# Side-chain changes in an antibody Fv modelled against a DUF302 protein

The surface covered by the binder, on a DUF302 domain-containing protein from Arcobacteraceae, comprised one face of a helix, the loop and short strand that follow it, and the start of a second helix. The first helix was acidic along much of its length, then gave way to valine and lysine side chains.

The target sequence was: MKYQLTTNKSFDETYEALQESIVKNKFGLQHTHNVHEKLKAKDVELGRRCLILDICQPYIAKEILDIDPSVSSVLPCSISLYEDEGKTNICVVKPSFLFPQLNEKLKPLMQRVEKTIFKIIDEAAA

The starting antibody Fv was: VH: EVQLVESGGVLVKPGGSLKLSCAASGFTLSSYRMSWVRQTPEKRLEWVATIGRFKNKAYYTDDVKGRFTVSRDNARNNLFLQMSHLRSEDTGIYYCSREDEELNLDFWGRGTTLTVSS VL: DIQMTQSPTSLSVSVGETVTITCRISENFGNQLAWYQQKEGKSPQLLVYAASNLADGVPSRFSGSGSGTQYSLKINSLQSEDFGNYYCQHYNFAGSTFGGGTKVEIK

Structure prediction before any mutation:
Amino acid sequence: MKYQLTTNKSFDETYEALQESIVKNKFGLQHTHNVHEKLKAKDVELGRRCLILDICQPYIAKEILDIDPSVSSVLPCSISLYEDEGKTNICVVKPSFLFPQLNEKLKPLMQRVEKTIFKIIDEAAA
Amino acid sequence: EVQLVESGGVLVKPGGSLKLSCAASGFTLSSYRMSWVRQTPEKRLEWVATIGRFKNKAYYTDDVKGRFTVSRDNARNNLFLQMSHLRSEDTGIYYCSREDEELNLDFWGRGTTLTVSS
Amino acid sequence: DIQMTQSPTSLSVSVGETVTITCRISENFGNQLAWYQQKEGKSPQLLVYAASNLADGVPSRFSGSGSGTQYSLKINSLQSEDFGNYYCQHYNFAGSTFGGGTKVEIK
Repeated sequence: MKYQLTTNKSFDETYEALQESIVKNKFGLQHTHNVHEKLKAKDVELGRRCLILDICQPYIAKEILDIDPSVSSVLPCSISLYEDEGKTNICVVKPSFLFPQLNEKLKPLMQRVEKTIFKIIDEAAA
Repeated sequence: EVQLVESGGVLVKPGGSLKLSCAASGFTLSSYRMSWVRQTPEKRLEWVATIGRFKNKAYYTDDVKGRFTVSRDNARNNLFLQMSHLRSEDTGIYYCSREDEELNLDFWGRGTTLTVSS
Repeated sequence: DIQMTQSPTSLSVSVGETVTITCRISENFGNQLAWYQQKEGKSPQLLVYAASNLADGVPSRFSGSGSGTQYSLKINSLQSEDFGNYYCQHYNFAGSTFGGGTKVEIK
């Protein structure tokens, strides 16, 4: 269901490595959500750093939405970066698990796409 | 009050070497990605180099790879651009600039002028 | 390998006119496009980031738009302090590319 790695790199170094790997693999970083800071601004302490990176490849996104526009409800793909018990973790829900739940026609495309997303995560964690 | 002050630009003969400096104040240099951008006599802007926060990871435009090295001294809050094998097309105003969290060049120095001429 | 084409190269305009500057990019996988203003004798200053967000202190007569490979900066009712050079920039974590610039001068 999910693809997850723990890295020996610091949180900040891992975030920079993710940004570098996204560019290297021809994906775009659309937005980074700083969950910890957004909650803190509303006086809610999360107790850990947590970022959500929304990534997209526009041609893949078009291919998905041409098959089924309702899949926009789960786009773009999100990579989670978070601290847990003093370690930095990277996680994504496997596209080949998630997207076929909405439309089974997407399975072959997502099996190809997730290989690149796993490569992005593997490179950031190395 | 963030300030960036470039220095070291002079007249240099082709093939020569030069080191530019950028003194940073009002912020901790090691906390930011830092860039060098040059402006040609024709008023074009050209990105030259960026240095990351970790392990001196650096990125260069293709034109300067192998000739230029960006570096920093975090203890002194200084950024450097070491240049060698200078060419006439390296002539211009060299700015140092800070990247914000969204990679925007949010603060620029006033520039230092390099002239490469016989 | 980003190729950028910025047009026009120059404009002669009167105060009060509307100006549109365009930037075309060979490829873009994100929305990381910025616009800069440079007044005579000064350093460039950020106007617009992420294609359409105004930087702090930038007047609302400036607006950015576009997506994919084509982007525009619009100046509604140009003021005398708006003369100068304008540059688009594509940026990512590994580097950036600037457009060739547009000189906006008084008629």

Residues are numbered sequentially along each chain, not by an antibody scheme. All structures were computed, and every effect on binding reflects a prediction model's assessment of the interface rather than a measurement.

At the outset, heavy CDR-H2 lay along the acidic stretch, target D12 to E20. Light CDR-L3 covered target E16 to V23, while CDR-L1 reached target K26, P58 and Y59. Each design was made from, and compared with, the best so far, termed the incumbent.

## Heavy K57->N / light F93->W

Combining heavy K57->N with light F93->W was predicted to diminish binding severely. Heavy K57 had formed a salt bridge with target E20, and light F93 had rested against target E16, Q19 and E20. No reliable pose emerged, and the starting design was retained. Asparagine cannot supply the charge and tryptophan may have been too bulky, but their effects could not be separated.

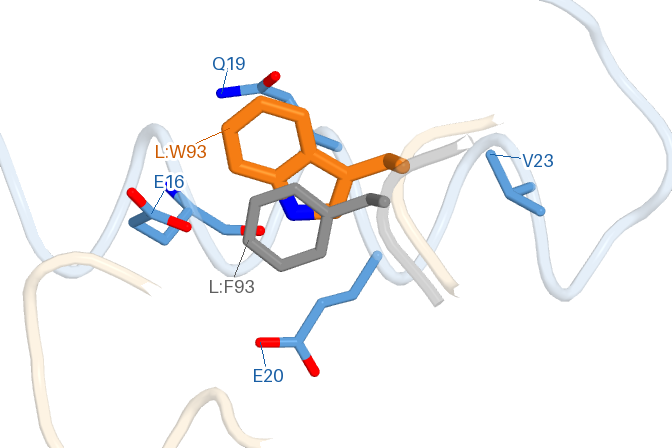
Light F93->W beside target E16, Q19, E20 and V23, with the old side chain in gray, the new in orange and target residues in blue. These views use one predicted model apiece and draw its polar contacts as dashes; the text goes by what most predictions agree on, which may be fewer bonds.

## Heavy F54->H / heavy K57->H / light F29->E

With heavy F54->H, heavy K57->H and light F29->E, the modelled interface deteriorated sharply, and the design was discarded. Heavy F54 had lain across target D12, E13 and E16, and light F29 against target K26, P58 and Y59. The variant could not be placed confidently. Making both aromatic contacts more polar may have contributed, as may exchanging the lysine at target E20 for a mostly neutral histidine.

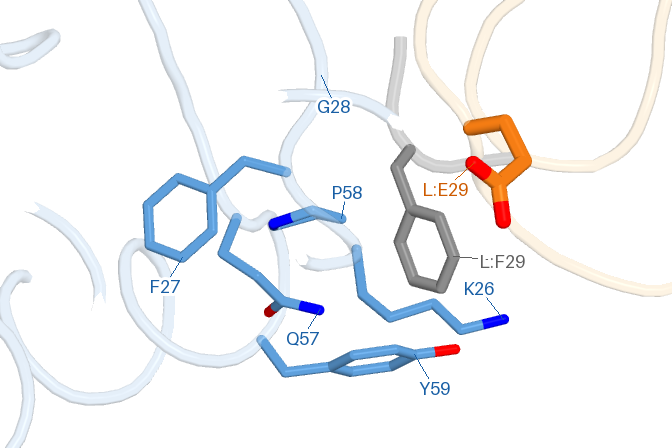
Light F29->E, laid onto the incumbent's pose, near target K26, P58 and Y59.

## Heavy R53->K / heavy Y59->N

Heavy R53->K and Y59->N left predicted binding essentially unchanged, so the incumbent stood. At heavy 53, packing and a salt bridge with target E16 gave way to a backbone hydrogen bond. Heavy N59 lost the tyrosine's packing on target E20 but hydrogen-bonded to both E20 and K24. Meanwhile, heavy R33 formed a salt bridge with target E16, which may have compensated for the one lost.

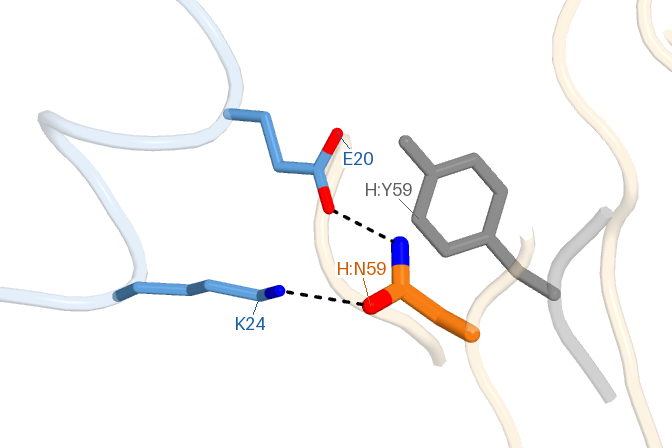
Heavy Y59->N alongside target E20 and K24.

## Light Q32->Y / light A94->L

Light Q32->Y together with A94->L was predicted to boost binding, and this design became the incumbent. In CDR-L1, Q32 had only grazed target L29, whereas tyrosine hydrogen-bonded to its backbone. In CDR-L3, A94 had scarcely reached target V23, whereas leucine packed against E20, V23 and K24, whose charged members also offer aliphatic stems. Light E27 additionally gained a salt bridge with target K26. Both larger side chains plausibly filled unused space, although neither was tested alone.

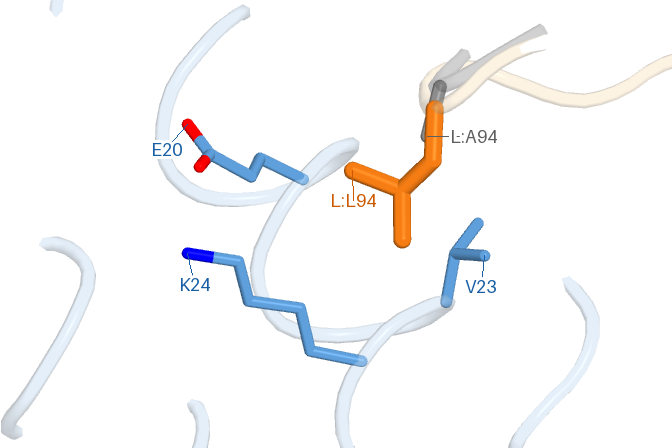
Light A94->L next to target E20, V23 and K24.

## Heavy Y59->H / light F93->N

After heavy Y59->H and light F93->N, the modelled interface deteriorated greatly, and neither change was kept. Both original rings had packed on target E20, with the tyrosine also hydrogen-bonding to it. The variant had no dependable pose. Since heavy 59 had earlier accepted asparagine, loss of the light-chain ring was the likelier cause, though histidine could not be cleared.

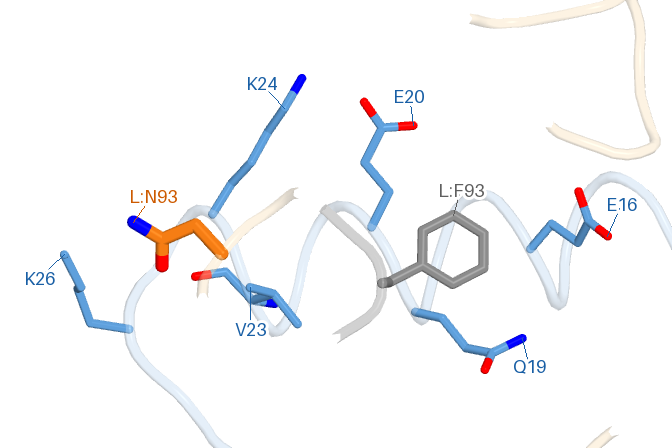
Light F93->N, superimposed on the incumbent's pose, near target E16, Q19, E20 and V23.

## Heavy R53->S / light Y32->D / light L94->K

For heavy R53->S, light Y32->D and light L94->K, the prediction was much diminished binding, and the incumbent remained. The changes removed the arginine paired with target E16, the tyrosine bonded to the target L29 backbone, and the leucine covering target V23. Lysine at light 94 might also have been repelled by target K24, but without a credible pose this remained conjecture.

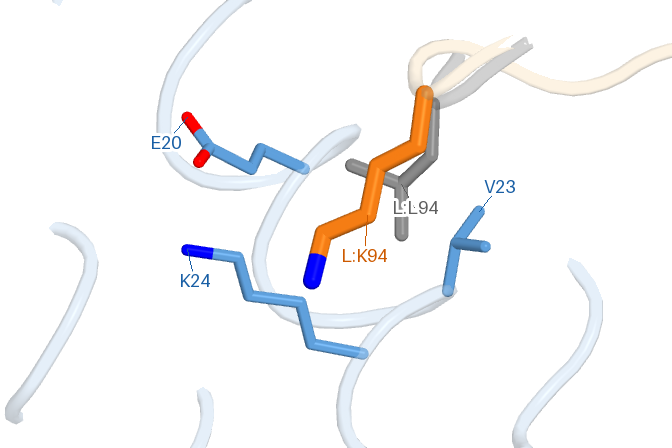
Light L94->K, overlaid on the incumbent's pose, beside target E20, V23 and K24.

## Light F29->Y / light N92->Q

Light F29->Y paired with N92->Q was predicted to diminish binding and was not adopted. Tyrosine kept the packing on target K26, P58 and Y59 and extended it to F27 and Q57, but the backbone hydrogen bond to target Q30, present in the incumbent, disappeared. Light Q92 packed on target V23 as asparagine had. The contacts did not clearly explain the decline, though either longer side chain might have displaced a loop.

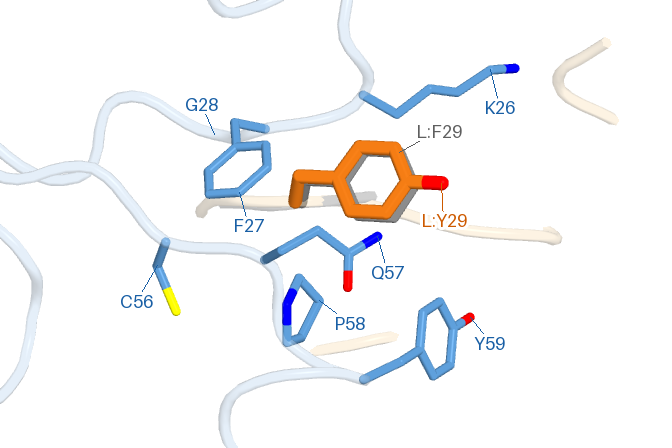
Light F29->Y among target K26, F27, Q57, P58 and Y59.

## Light F29->L / light N92->W / light F93->K

When light F29->L, N92->W and F93->K were introduced, the modelled interface deteriorated drastically, leaving no trustworthy pose, and the design was dropped. Tryptophan may have crowded target V23, against which the small asparagine had fitted. Lysine, although complementary in charge to target E16 and E20, lacked the flat ring of light F93. The part played by leucine at light 29 was unresolved.

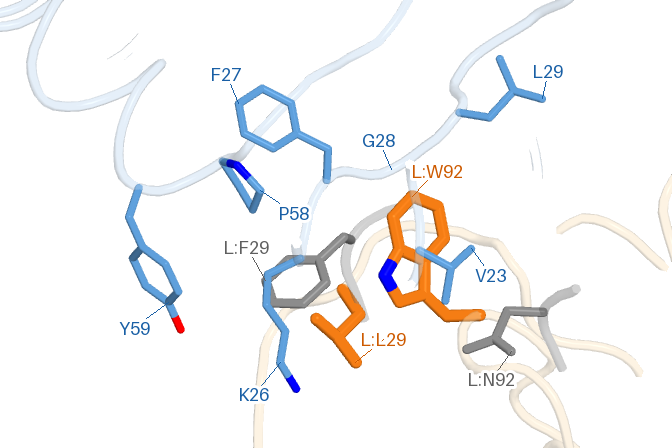
Light F29->L and N92->W, laid onto the incumbent's pose, near target V23, K26, P58 and Y59.

## Heavy R33->T / light F29->N

Heavy R33->T with light F29->N was predicted to diminish binding steeply and was rejected. Heavy R33, in CDR-H1, had made only marginal contact with target E16, but its charge may have mattered near the acidic helix. Asparagine at light 29 put a polar amide where a ring had met target P58 and Y59. No pose was confident enough to distinguish these explanations.

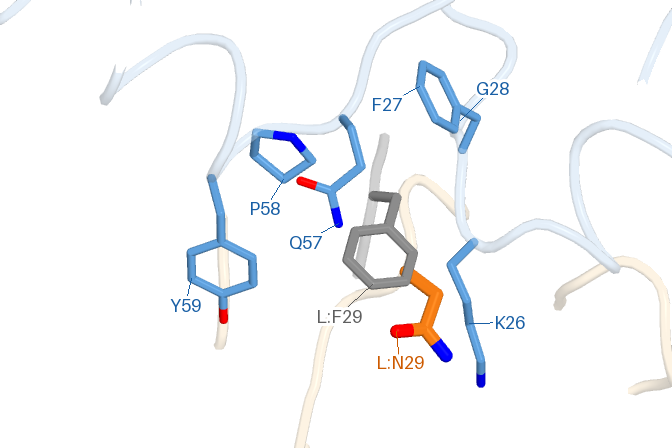
Light F29->N, placed on the incumbent's pose, beside target K26, P58 and Y59.

## Heavy K55->N / light F29->V

Heavy K55->N and light F29->V made little difference to the modelled interface, and the incumbent was kept. The salt bridge from heavy 55 to target E13 became a hydrogen bond, while light V29 made no stable target contact. The light E27 salt bridge and the packing of light L94 on target E20 also lapsed. The contacts did not explain this tolerance, which suggested that the light F29 ring was dispensable and that its removal alone had not caused the earlier losses.

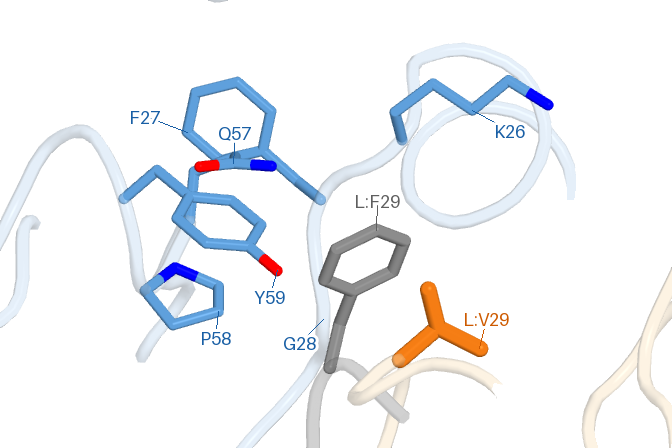
Light F29->V with target K26, P58 and Y59.

## Heavy G52->A / heavy E101->N / heavy N104->G

With heavy G52->A, E101->N and N104->G, the modelled interface improved, and all three were carried forward. None of the original residues had steadily touched the target. Heavy A52 now brushed target E16 and E20, N101 brushed target Q19, and G104 remained out of contact.

Larger differences appeared elsewhere. Heavy R33 formed salt bridges with target E16 and E20, heavy R53 traded its packing and salt bridge at E16 for a backbone hydrogen bond, and light E27 lost its salt bridge. Removing a CDR-H3 carboxylate near an acidic surface may have helped, as may altered loop conformations.

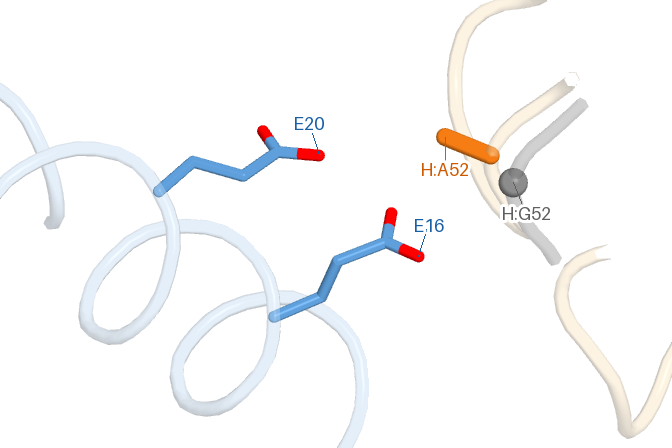
Heavy G52->A near target E16 and E20.

## Heavy L105->F / light G30->A

Heavy L105->F and light G30->A were predicted to boost binding, giving a new incumbent. Heavy 105 had no stable target contact before or after. Light 30, formerly just touching target G28, now also skimmed L29 and Q30. Light Y32 gained packing on target L29, and heavy R53 a salt bridge with target D12. Alanine may have steadied CDR-L1 against the strand, although an indirect contribution from phenylalanine was equally possible.

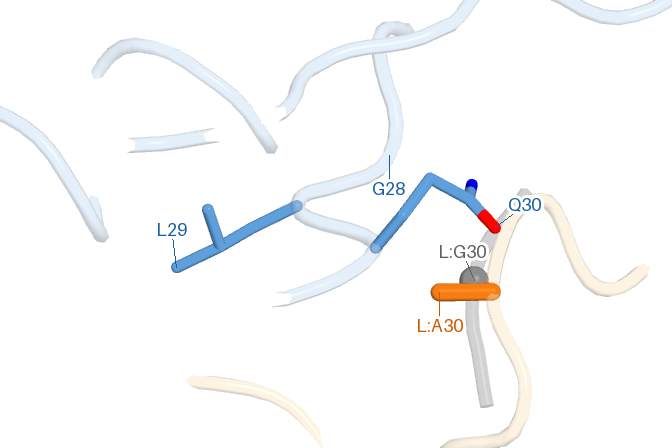
Light G30->A beside target G28, L29 and Q30.

## Heavy E102->K / light L94->V / light G95->S

The modelled interface improved under heavy E102->K, light L94->V and light G95->S, and these changes were retained. Heavy 102 lost its faint contacts with target Y15 and T32, light V94 kept target E20 and K24 but released V23, and light 95 stayed out of contact. Heavy Y59 gained packing and a hydrogen bond at target K24, and light A30 settled on target G28. Conversely, light Y32 and F93 lost packing on target L29, and F93 also on E20. These exchanges offered no clear explanation, but the charge reversal may have suited the acidic helix at a distance.

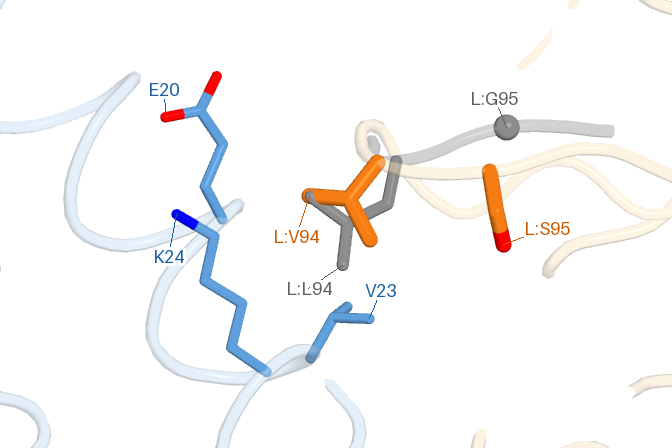
Light L94->V and G95->S near target E20, V23 and K24.

## Heavy R53->Y / light Y32->I

Heavy R53->Y combined with light Y32->I was predicted to diminish binding heavily, and the incumbent held. Heavy R53 had made a backbone hydrogen bond with target E16, while light Y32 had packed on target V23 and G28 and bonded to the L29 backbone. The variant could not be positioned reliably. Isoleucine lacks the tyrosine's reach and hydroxyl, and heavy 53 lost its positive charge, so either change could have been responsible.

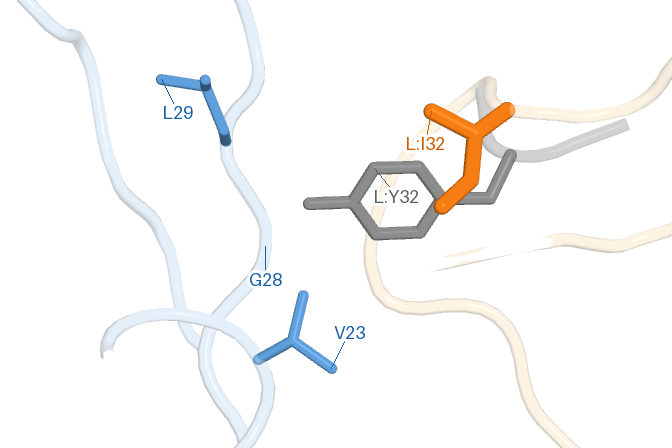
Light Y32->I, overlaid on the incumbent's pose, near target V23, G28 and L29.

## The final design and the target's preferences

The best design carried heavy G52->A / E101->N / E102->K / N104->G / L105->F and light G30->A / Q32->Y / A94->V / G95->S. Its interface was modelled with confidence, and its predicted binding was far better than at the start.

Its sequence was: VH: EVQLVESGGVLVKPGGSLKLSCAASGFTLSSYRMSWVRQTPEKRLEWVATIARFKNKAYYTDDVKGRFTVSRDNARNNLFLQMSHLRSEDTGIYYCSREDNKLGFDFWGRGTTLTVSS VL: DIQMTQSPTSLSVSVGETVTITCRISENFANYLAWYQQKEGKSPQLLVYAASNLADGVPSRFSGSGSGTQYSLKINSLQSEDFGNYYCQHYNFVSSTFGGGTKVEIK

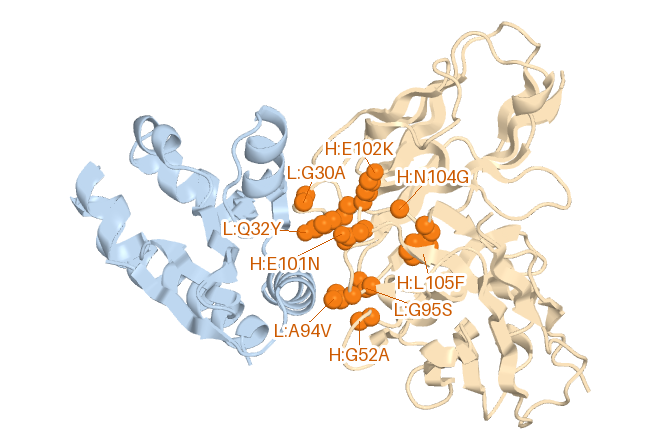
The final complex, with the target in pale blue, the binder in pale orange and side chains that differ from the start as orange spheres.

Along the acidic helix, the predictions favored positive charge. Heavy R33 and K57 paired with target E16 and E20, heavy 53 accepted arginine or lysine, and heavy F54 lay across target D12, E13 and E16. Heavy 55 and 59 tolerated hydrogen-bonding asparagines. In CDR-H3, replacing the glutamates accompanied improvement.

From the end of the helix to the strand, the predictions favored a close fit: phenylalanine at light 93 against target Q19, a compact asparagine at light 92 against V23, leucine or valine at light 94 against E20 and K24, alanine at light 30 over G28, and tyrosine at light 32 to reach the L29 backbone. Light 29 tolerated valine, and broader packing there brought no predicted benefit.

The changes to avoid, by these predictions, were loss of the positive charge at heavy 33, 53 or 57, replacement of light Y32 or F93, and enlargement of light N92. Because every design combined changes, these preferences remained inferences about individual positions.